Changing a nanobody residue by residue against an S24 family peptidase

The target is an S24 family peptidase from Faecalicoccus pleomorphus, possibly one domain of it: MKRIRTPELNIKLGEKPTDYFMLPKALCDENKTYFAFTASGDGMALENIRSGDIVIFEETDKIENGDIGCFRFKDNQMACKKYFYDEENKLHILEFCDLKQKPIIVKEKEKFQVLGKLAFVFNRKN
The binder is a nanobody, with each chain numbered sequentially as shown; it starts as: DVQLQESGGGLVQAGGSLRLSCAASGSFDDVVRAGWWRQAPGKEREFVARITAFGNIELADSVKGRFTISIDSAENTLALQMNRLKPEDTAVYYCFARYYDDYWGQGTQVTVSS

The two are predicted to dock like this:
């Protein structure tokens, strides 16, 4: 079993997390590192990610259109959203998956970082 | 901009230990990655150790089992504990931090005598 750190909901860089999620080795790529969150809210419900689900991200700064990722942007804001890059307008577009909320728009010259890419979701049982 | 300052380098006999520290003008709580790289005379700068925002640690194969990397959030310092040092570890060691941009320290010399 590979331990995966579960930092606080707000990313606090450099702090050791107090909790771990145990990911089966058969699911792990040994050449990658991972992090996890407990999902909060239903903004990604159309991707079957609901409040209380455990969401596992591969640590990477590579992201492609249509991927779900974890991002840090502007004044240290963080979001887990579906990603699209608009080449014509030079915009990072972070889409909610709930049919309700408008995308978060980050201009290319604003601060923006990819923190990870979705690898697994473990849904809470009813 | 962020400034990084290394300390703790010096001369040590093979088999000995050293602890490097890096102080930063910015908080290590805000880095995406922080770590150590080294450069031996006549060689390219090479990766040594990294700790990420999520506490994951990566070490170069050549230092696994001998070096440990950590962040002290209270003192806002990045540390590299180097044990069982070899002459091949002789290099200038550089502190590295990635916020949105990359920042490097000026380096601290580590010399391991046989």
């Amino acid at each position: 079993m590979k331990r995966i750190r579960t930092p606080e909901l707000n990313i606090k860089l450099g702090e050791k997390p107090t909790d771990y999620f145990m990911l089966p080795k058969a699911l792990c790529d040994e050449n990658k590192t991972y992090f996890a969150f407990t999902a909060s809210g239903d903004g990604m419900a159309l991707e079957n990610i609901r409040s209380g689900d455990i969401v596992i991200f591969e640590e990477t700064d590579k992201i492609e259109n249509g991927d779900i990722g974890c991002f840090r942007f502007k004044d240290n804001q963080m979001a887990c959203k579906k990603y699209f890059y608009d080449e014509e307008n030079k915009l990072h577009i972070l889409e909610f998956c709930d049919l309700k909320q408008k995308p978060i728009i980050v201009k290319e010259k604003e601060k923006f970082q990819v923190l990870g890419k979705l690898a697994f979701v473990f849904n809470r049982k009813n | 901009d962020v400034q990084l300052q290394e300390s703790g380098g010096g001369l040590v006999q093979a088999g000995g230990s050293l602890r490097l520290s890096c102080a930063a003008s910015g908080s290590f709580d805000d880095v995406v990655r922080a770590g150590w790289w080294r450069q031996a005379p006549g060689k390219e700068r090479e990766f040594v150790a990294r700790i990420t925002a999520f506490g994951n640690i990566e070490l170069a194969d050549s230092v696994k089992g001998r070096f440990t990397i950590s962040i002290d959030s209270a003192e806002n310092t990045l540390a590299l504990q180097m044990n069982r040092l070899k002459p091949e570890d002789t290099a200038v060691y550089y502190c590295f931090a990635r916020y949105y941009d990359d920042y490097w320290g000026q380096g601290t010399q580590v010399t391991v005598s046989s």
Every structure and every binding effect described here is computed, and none has been measured.

Problem 1. Position 58 of the binder lies in CDR2 and holds a glutamate. The starting design has no reliable modelled pose, so the contacts of Glu58 are unknown. What happens in the mutant p.Glu58Leu, which trades a negative charge for a greasy side chain?

Solution. The change is predicted to be beneficial, and it becomes the running best. A dependable pose now appears, with Leu58 packing against the target's Asn31. The target's Glu30 is next door, so removing a negative charge may ease repulsion there.

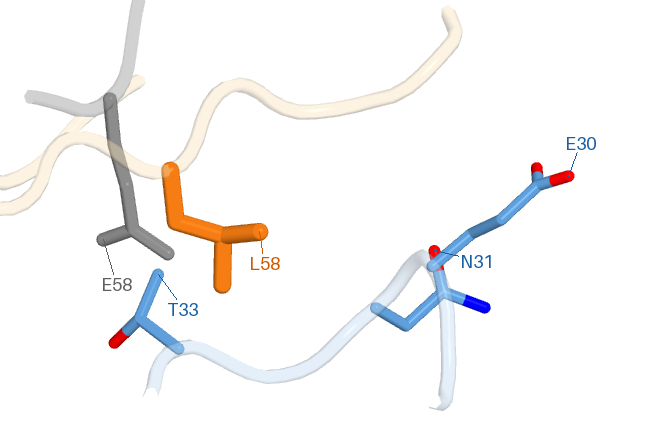
Close-up of p.Glu58Leu, with the old side chain in gray, the new one in orange and the target's Glu30, Asn31 and Thr33 in blue. These views use one predicted model apiece and draw its polar contacts as dashes; a bond that most other predictions lack is treated as absent in the text.

Problem 2. In CDR1, the backbone of binder Asp30 hydrogen-bonds to the target's Arg72. The mutant p.Asp30Asn keeps the size of the side chain but removes its charge. Does that matter?

Solution. Hardly: the change is predicted to be neutral, and the running best stays as it was, with Asp30. Asn30 makes the same backbone bond to Arg72, which probably explains the small effect, since both residues have the same backbone. Binder Ser73 also gains a hydrogen bond to the backbone of the target's Leu13, without visible benefit.

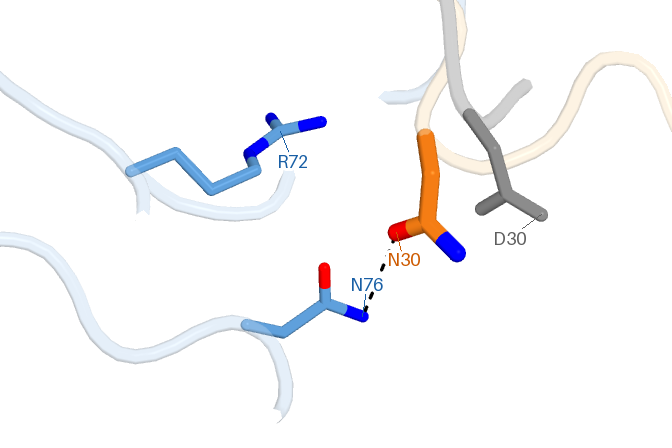
Close-up of p.Asp30Asn beside the target's Arg72 and Asn76.

Problem 3. Phe54, in CDR2, packs against Pro7, Ile11, Phe35, Glu59 and Leu115 of the target, and its backbone hydrogen-bonds to the target's Arg5. How does a larger aromatic ring fare here, in p.Phe54Trp?

Solution. Predicted affinity is higher, and Trp54 joins Leu58 in the running best. The new side chain packs on Pro7, Leu9, Leu13, Phe35, Glu59 and Leu115. Some contacts go: the bonds from binder Phe54, Gly55 and Asn56 to Arg5, and the packing of Val31 on Leu13, though Ala53 now covers Leu13. A plausible reason is that the broader ring suits a mostly greasy patch.

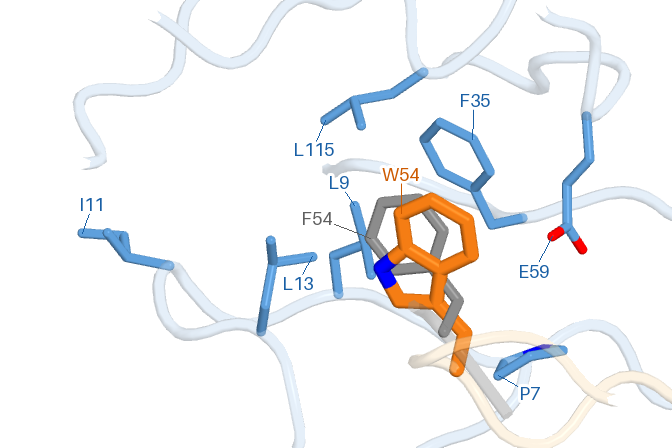
Close-up of p.Phe54Trp with the target's Pro7, Leu9, Ile11, Leu13, Phe35, Glu59 and Leu115.

Problem 4. Trp54 now covers that patch of Pro7, Leu9, Leu13, Phe35, Glu59 and Leu115. What if it shrinks to a small polar residue, in p.Trp54Ser?

Solution. This is expected to hurt badly, and Trp54 stays in the running best. The model no longer settles on a docked arrangement, so there are no new contacts to read. Serine is probably too small to replace the ring's packing in this version of the binder.

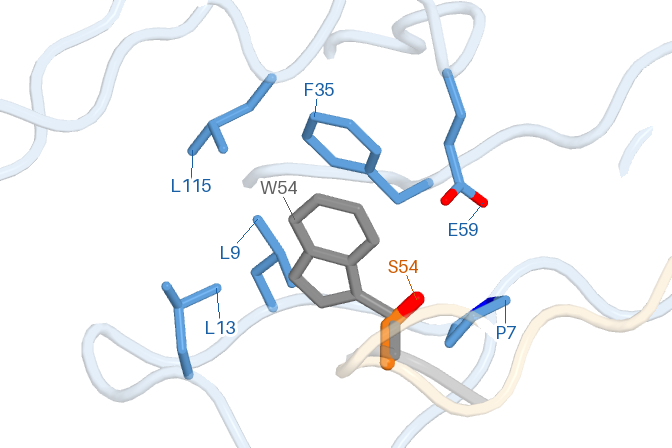
Close-up of p.Trp54Ser, laid onto the earlier design's pose, with the target's Pro7, Leu9, Leu13, Phe35, Glu59 and Leu115.

Problem 5. Lysine is longer than serine and carries a positive charge. With Trp54 making the same contacts as before, can p.Trp54Lys do better?

Solution. No: the change is predicted to be strongly deleterious, and the running best is unchanged. Again no trustworthy pose emerges. Glu59 could in principle attract the lysine, but most of the neighbours are greasy and offer a charge little, which may be the trouble.

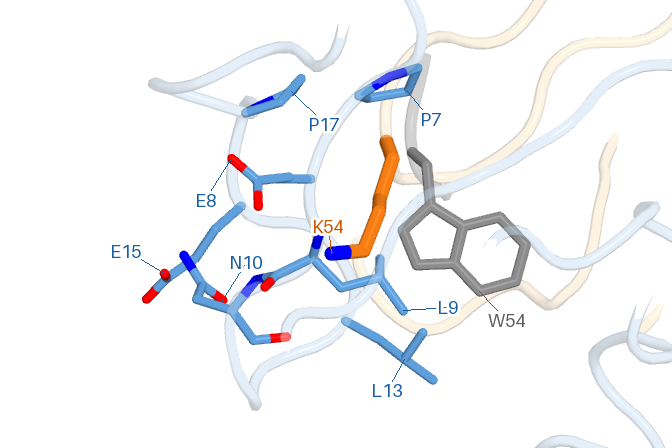
Close-up of p.Trp54Lys, laid onto the earlier design's pose, with the target's Pro7, Glu8, Leu9, Asn10, Leu13, Glu15 and Pro17.

Problem 6. Back at position 58, Leu58 packs on the target's Asn31. Would a polar ring serve as well, in p.Leu58His?

Solution. The change is predicted to be damaging, so Leu58 remains. His58 has no lasting contact with the target, and binder Arg50 loses its hydrogen bond to the target's Thr33. A new backbone bond from Gly55 to Arg5 doesn't make up for this. Histidine's greater polarity may suit this packing spot less well.

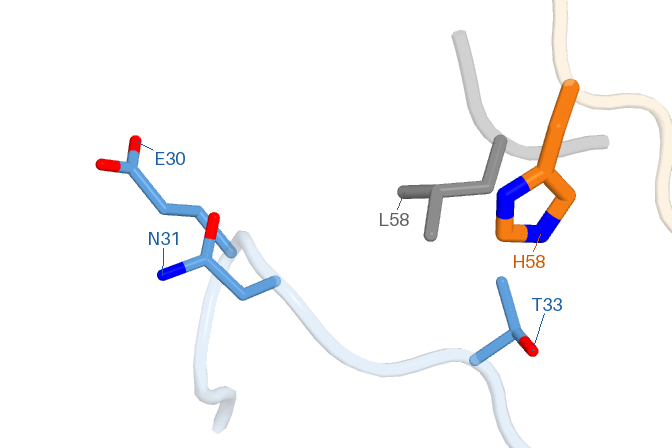
Close-up of p.Leu58His with the target's Glu30, Asn31 and Thr33.

Problem 7. Two residues change together in p.Thr52Asp/p.Arg98Met. Thr52, in CDR2, hydrogen-bonds to and packs on the target's Glu59; Arg98, in CDR3, forms a salt bridge with the target's Asp61. What should we expect of the pair?

Solution. Predicted affinity is far lower, and neither change is kept. The modelled pose falls apart. The charges offer a likely reason: Asp52 would bring a negative charge towards Glu59, while Met98 cannot pair with Asp61. The mutant doesn't show which change costs more.

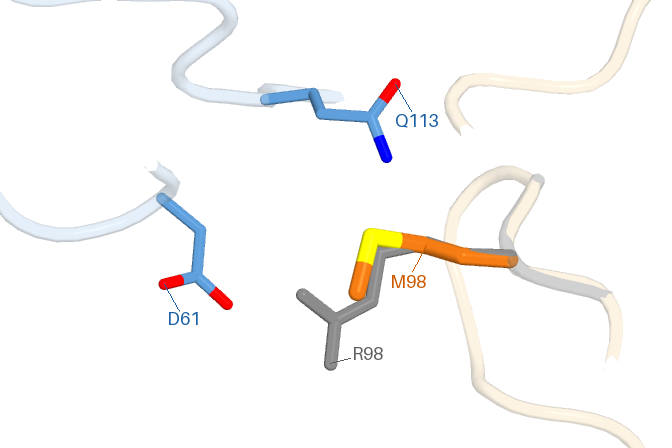
Close-up of p.Arg98Met, laid onto the earlier design's pose, with the target's Asp61 and Gln113.

Problem 8. The same two positions, with the same contacts to Glu59 and Asp61, now take larger or neutral polar side chains: p.Thr52His/p.Arg98Gln. Is polarity enough?

Solution. Apparently not, as this pair is also predicted to be severely damaging, and the running best holds. No reliable interface is left to inspect. Gln98 can hydrogen-bond but lacks the full charge that pairs with Asp61, which may contribute; the share of His52 is unknown.

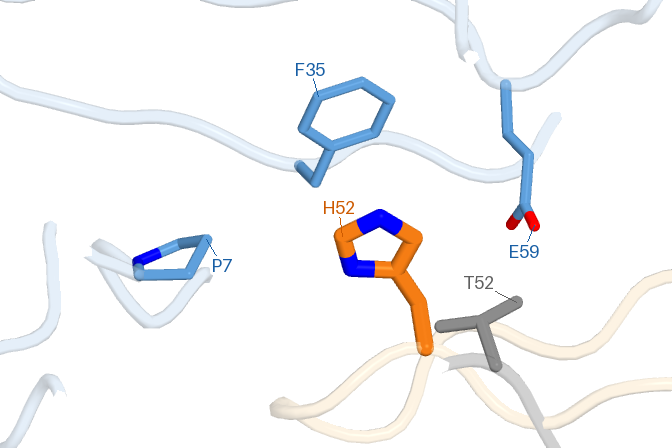
Close-up of p.Thr52His with the target's Pro7, Phe35 and Glu59.

Problem 9. If position 58 favours a greasy residue, perhaps a bigger one grips better. Leu58 still packs on Asn31; what does p.Leu58Phe do?

Solution. It is expected to hurt, and Leu58 stays. The binder shifts in its modelled pose, and Phe58 finds no stable partner on the target. Arg50 loses its bond to Thr33, and Asn56 its packing on Glu59. Phenylalanine is greasy too, so its bulk is the likelier problem.

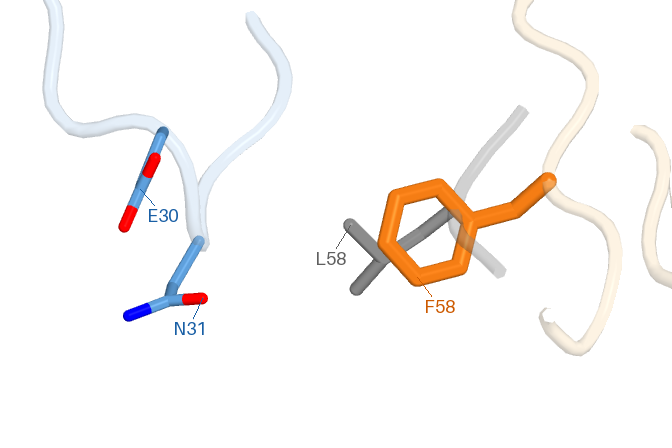
Close-up of p.Leu58Phe with the target's Glu30 and Asn31.

Problem 10. Consider gentler swaps at positions 52 and 98. In p.Thr52Ser/p.Arg98Lys, one hydroxyl replaces another and one positive charge replaces another, facing Glu59 and Asp61 as before. Does the pair pass?

Solution. It more than passes: the pair is predicted to be advantageous, and both changes enter the running best beside Leu58 and Trp54. Ser52 keeps the hydrogen bond to Glu59, and Lys98 keeps the salt bridge to Asp61 while also packing on it. Ala53 and Asn56 lose some packing, on Leu13 and Glu59. Preserved chemistry fits the result, but doesn't explain why it improves, or which change helps.

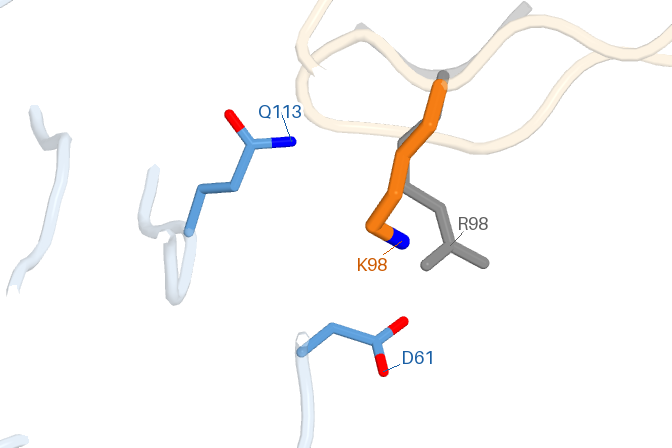
Close-up of p.Arg98Lys with the target's Asp61 and Gln113.

Problem 11. Three changes come at once in p.Phe28Leu/p.Trp54Ser/p.Tyr99Gly. Phe28, in CDR1, has no steady contact with the target; Trp54 packs on the greasy patch; Tyr99, in CDR3, hydrogen-bonds to the target's Gln113 through its backbone. Serine at 54 failed alone. What happens in this company?

Solution. This time the mutant is predicted to be beneficial, and all three changes are carried forward. Ser54 packs on Pro7 and hydrogen-bonds to the backbone of Asn10. Ala53 also bonds to Asn10, by its backbone, and packs on Ile11, while the backbone of Asp30 reaches Gln113. Gly99 keeps its backbone bond, though Tyr100 loses one to Asn76. Perhaps the new polar contacts offset the lost ring, but the credit can't be divided.

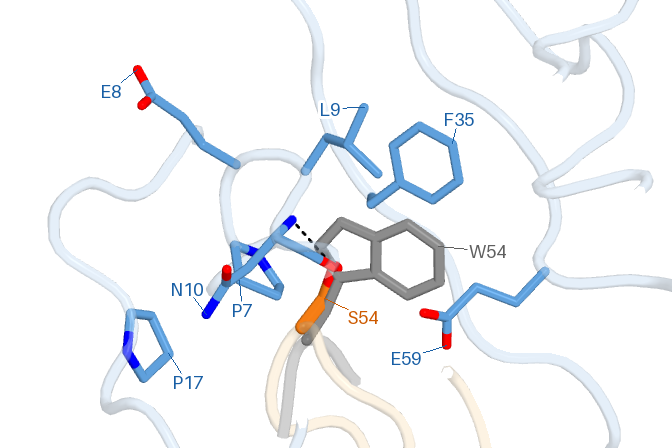
Close-up of p.Trp54Ser with the target's Pro7, Glu8, Leu9, Asn10, Pro17, Phe35 and Glu59.

Problem 12. Arg50, in CDR2, hydrogen-bonds to the target's Thr33 and forms a salt bridge with Glu59. Lys98 pairs with Asp61, and Tyr100, in CDR3, packs on Arg72, Lys111, Phe112 and Gln113. What becomes of p.Arg50Leu/p.Lys98Arg/p.Tyr100Val?

Solution. The mutant is predicted to be highly deleterious, and the running best stands. The docked pose is lost. Leu50 cannot form the salt bridge to Glu59, a likely part of the damage, but the three changes can't be told apart.

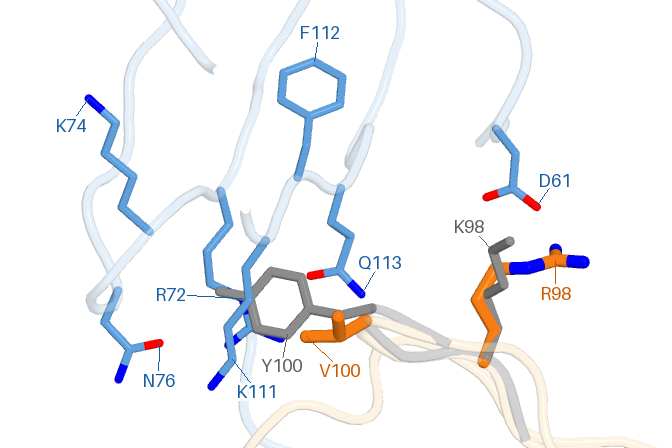
Close-up of p.Lys98Arg and p.Tyr100Val, laid onto the earlier design's pose, with the target's Asp61, Arg72, Lys74, Asn76, Lys111, Phe112 and Gln113.

Problem 13. Ser54 now packs on Pro7 and bonds to the backbone of Asn10. Could a long, charged side chain reach further, in p.Ser54Arg?

Solution. It does reach further, yet predicted affinity is much lower, and Ser54 stays. Arg54 packs on Pro7, Leu9, Ile11 and Phe35, and its backbone bonds to Arg5. In exchange, Val32 loses Leu115, Ala53 its bond to Asn10, and Asn56 its packing on Pro7. The contact list alone doesn't explain so large a drop; a charge placed among greasy residues may be part of it.

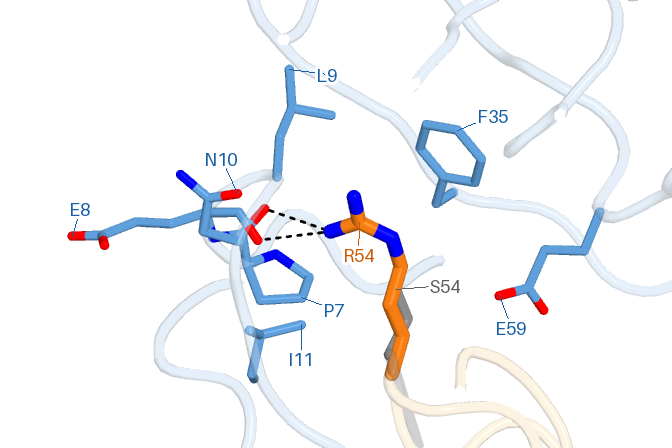
Close-up of p.Ser54Arg with the target's Pro7, Glu8, Leu9, Asn10, Ile11, Phe35 and Glu59.

Problem 14. Arg33, in CDR1, hydrogen-bonds to the backbone of the target's Val114. Arg50 still holds Thr33 and Glu59, and Lys98 holds Asp61. What if all three lose their charge, in p.Arg33Leu/p.Arg50Ser/p.Lys98Gly?

Solution. The mutant is predicted to be very damaging, and nothing is carried forward. No dependable pose remains. Losing the positive partners of Glu59 and Asp61 is a reasonable explanation, though no single change can be blamed.

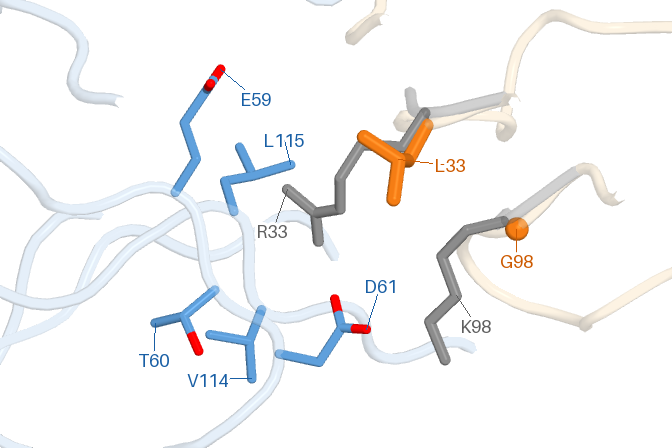
Close-up of p.Arg33Leu and p.Lys98Gly, laid onto the earlier design's pose, with the target's Glu59, Thr60, Asp61, Val114 and Leu115.

Problem 15. Asp29, in CDR1, bonds to Arg72 through its backbone, as Gly99 does to Gln113. Is p.Asp29Ser/p.Gly99Tyr, which restores the original Tyr99, a harmless pair?

Solution. Far from it: the pair is expected to hurt greatly, and the running best keeps Asp29 and Gly99. The model finds no convincing pose. Since both recorded bonds come from the backbone, they don't explain the loss.

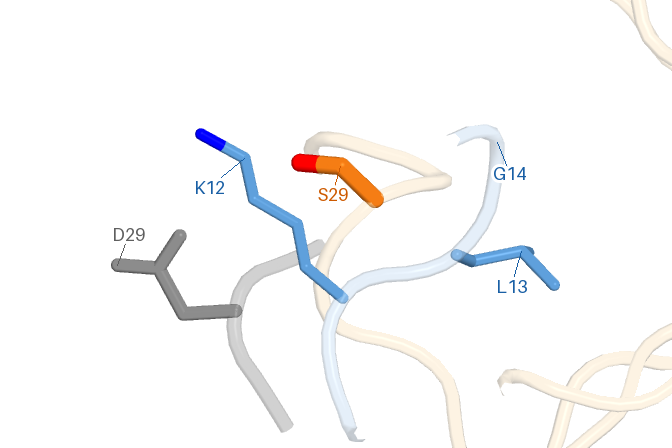
Close-up of p.Asp29Ser, laid onto the earlier design's pose, with the target's Lys12, Leu13 and Gly14.

Problem 16. Asp29 changes again, now with a swap of like charges at the residue facing Asp61: p.Asp29Ser/p.Lys98Arg. Does this partner rescue it?

Solution. It doesn't. The pair is predicted to be profoundly deleterious, the pose is lost, and neither change is adopted. Arg98 served in earlier versions, so suspicion falls on Ser29, but neither change is tested alone here, and the contacts leave the cause open.

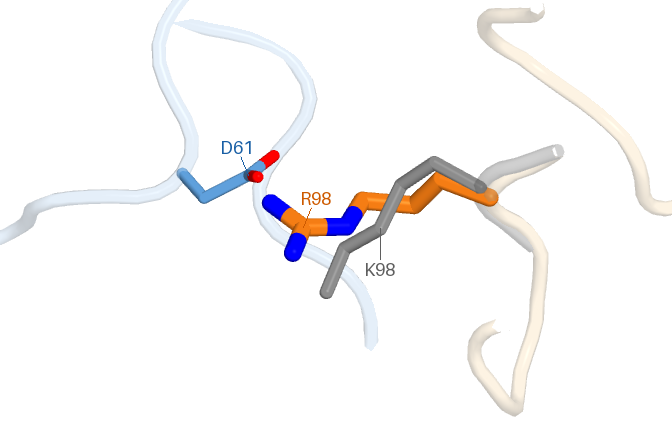
Close-up of p.Lys98Arg, laid onto the earlier design's pose, with the target's Asp61.

The overall best is therefore the mutant from Problem 11, predicted to bind far better than the start. It carries p.Phe28Leu/p.Thr52Ser/p.Phe54Ser/p.Glu58Leu/p.Arg98Lys/p.Tyr99Gly: DVQLQESGGGLVQAGGSLRLSCAASGSLDDVVRAGWWRQAPGKEREFVARISASGNILLADSVKGRFTISIDSAENTLALQMNRLKPEDTAVYYCFAKGYDDYWGQGTQVTVSS

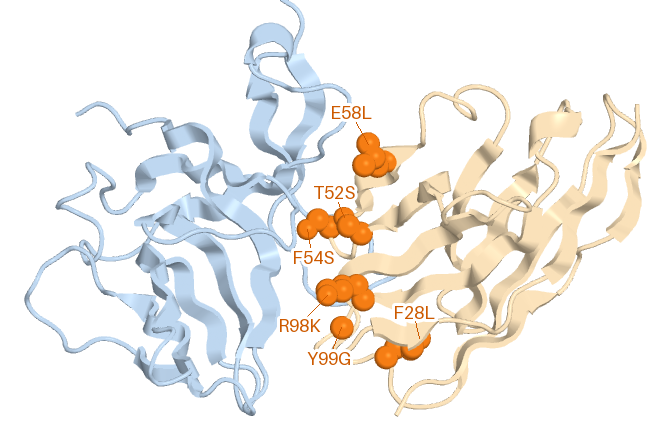
The whole final complex, with the target in pale blue, the binder in pale orange and the side chains that differ from the start as orange spheres.

What does this target want from a binder? The predictions favor positive charge facing its acidic residues: Arg50 towards Glu59, and Lys98 or Arg98 towards Asp61. Neutral residues at these positions appear only in failed mutants, always alongside other changes. At 52, a small hydroxyl residue that bonds to Glu59 is favored; aspartate and histidine fail there, though never alone.

Position 58 favors leucine over glutamate, histidine and phenylalanine, so greasy and moderate in size looks best. Position 54 depends on its surroundings: tryptophan beats phenylalanine in one version, serine works only alongside other changes, and lysine and arginine both fail. A positive charge there is best avoided.

Arg33, which bonds to the backbone of Val114, and Tyr100, which packs around Phe112, look worth keeping, though each is tested only in a group. So does Asp29, for reasons the contacts don't reveal. Asp30 tolerates asparagine, in keeping with a contact made by the backbone. One untested weak point remains: binder Asp61 sits close to the target's Glu30, and two like charges are generally better kept apart.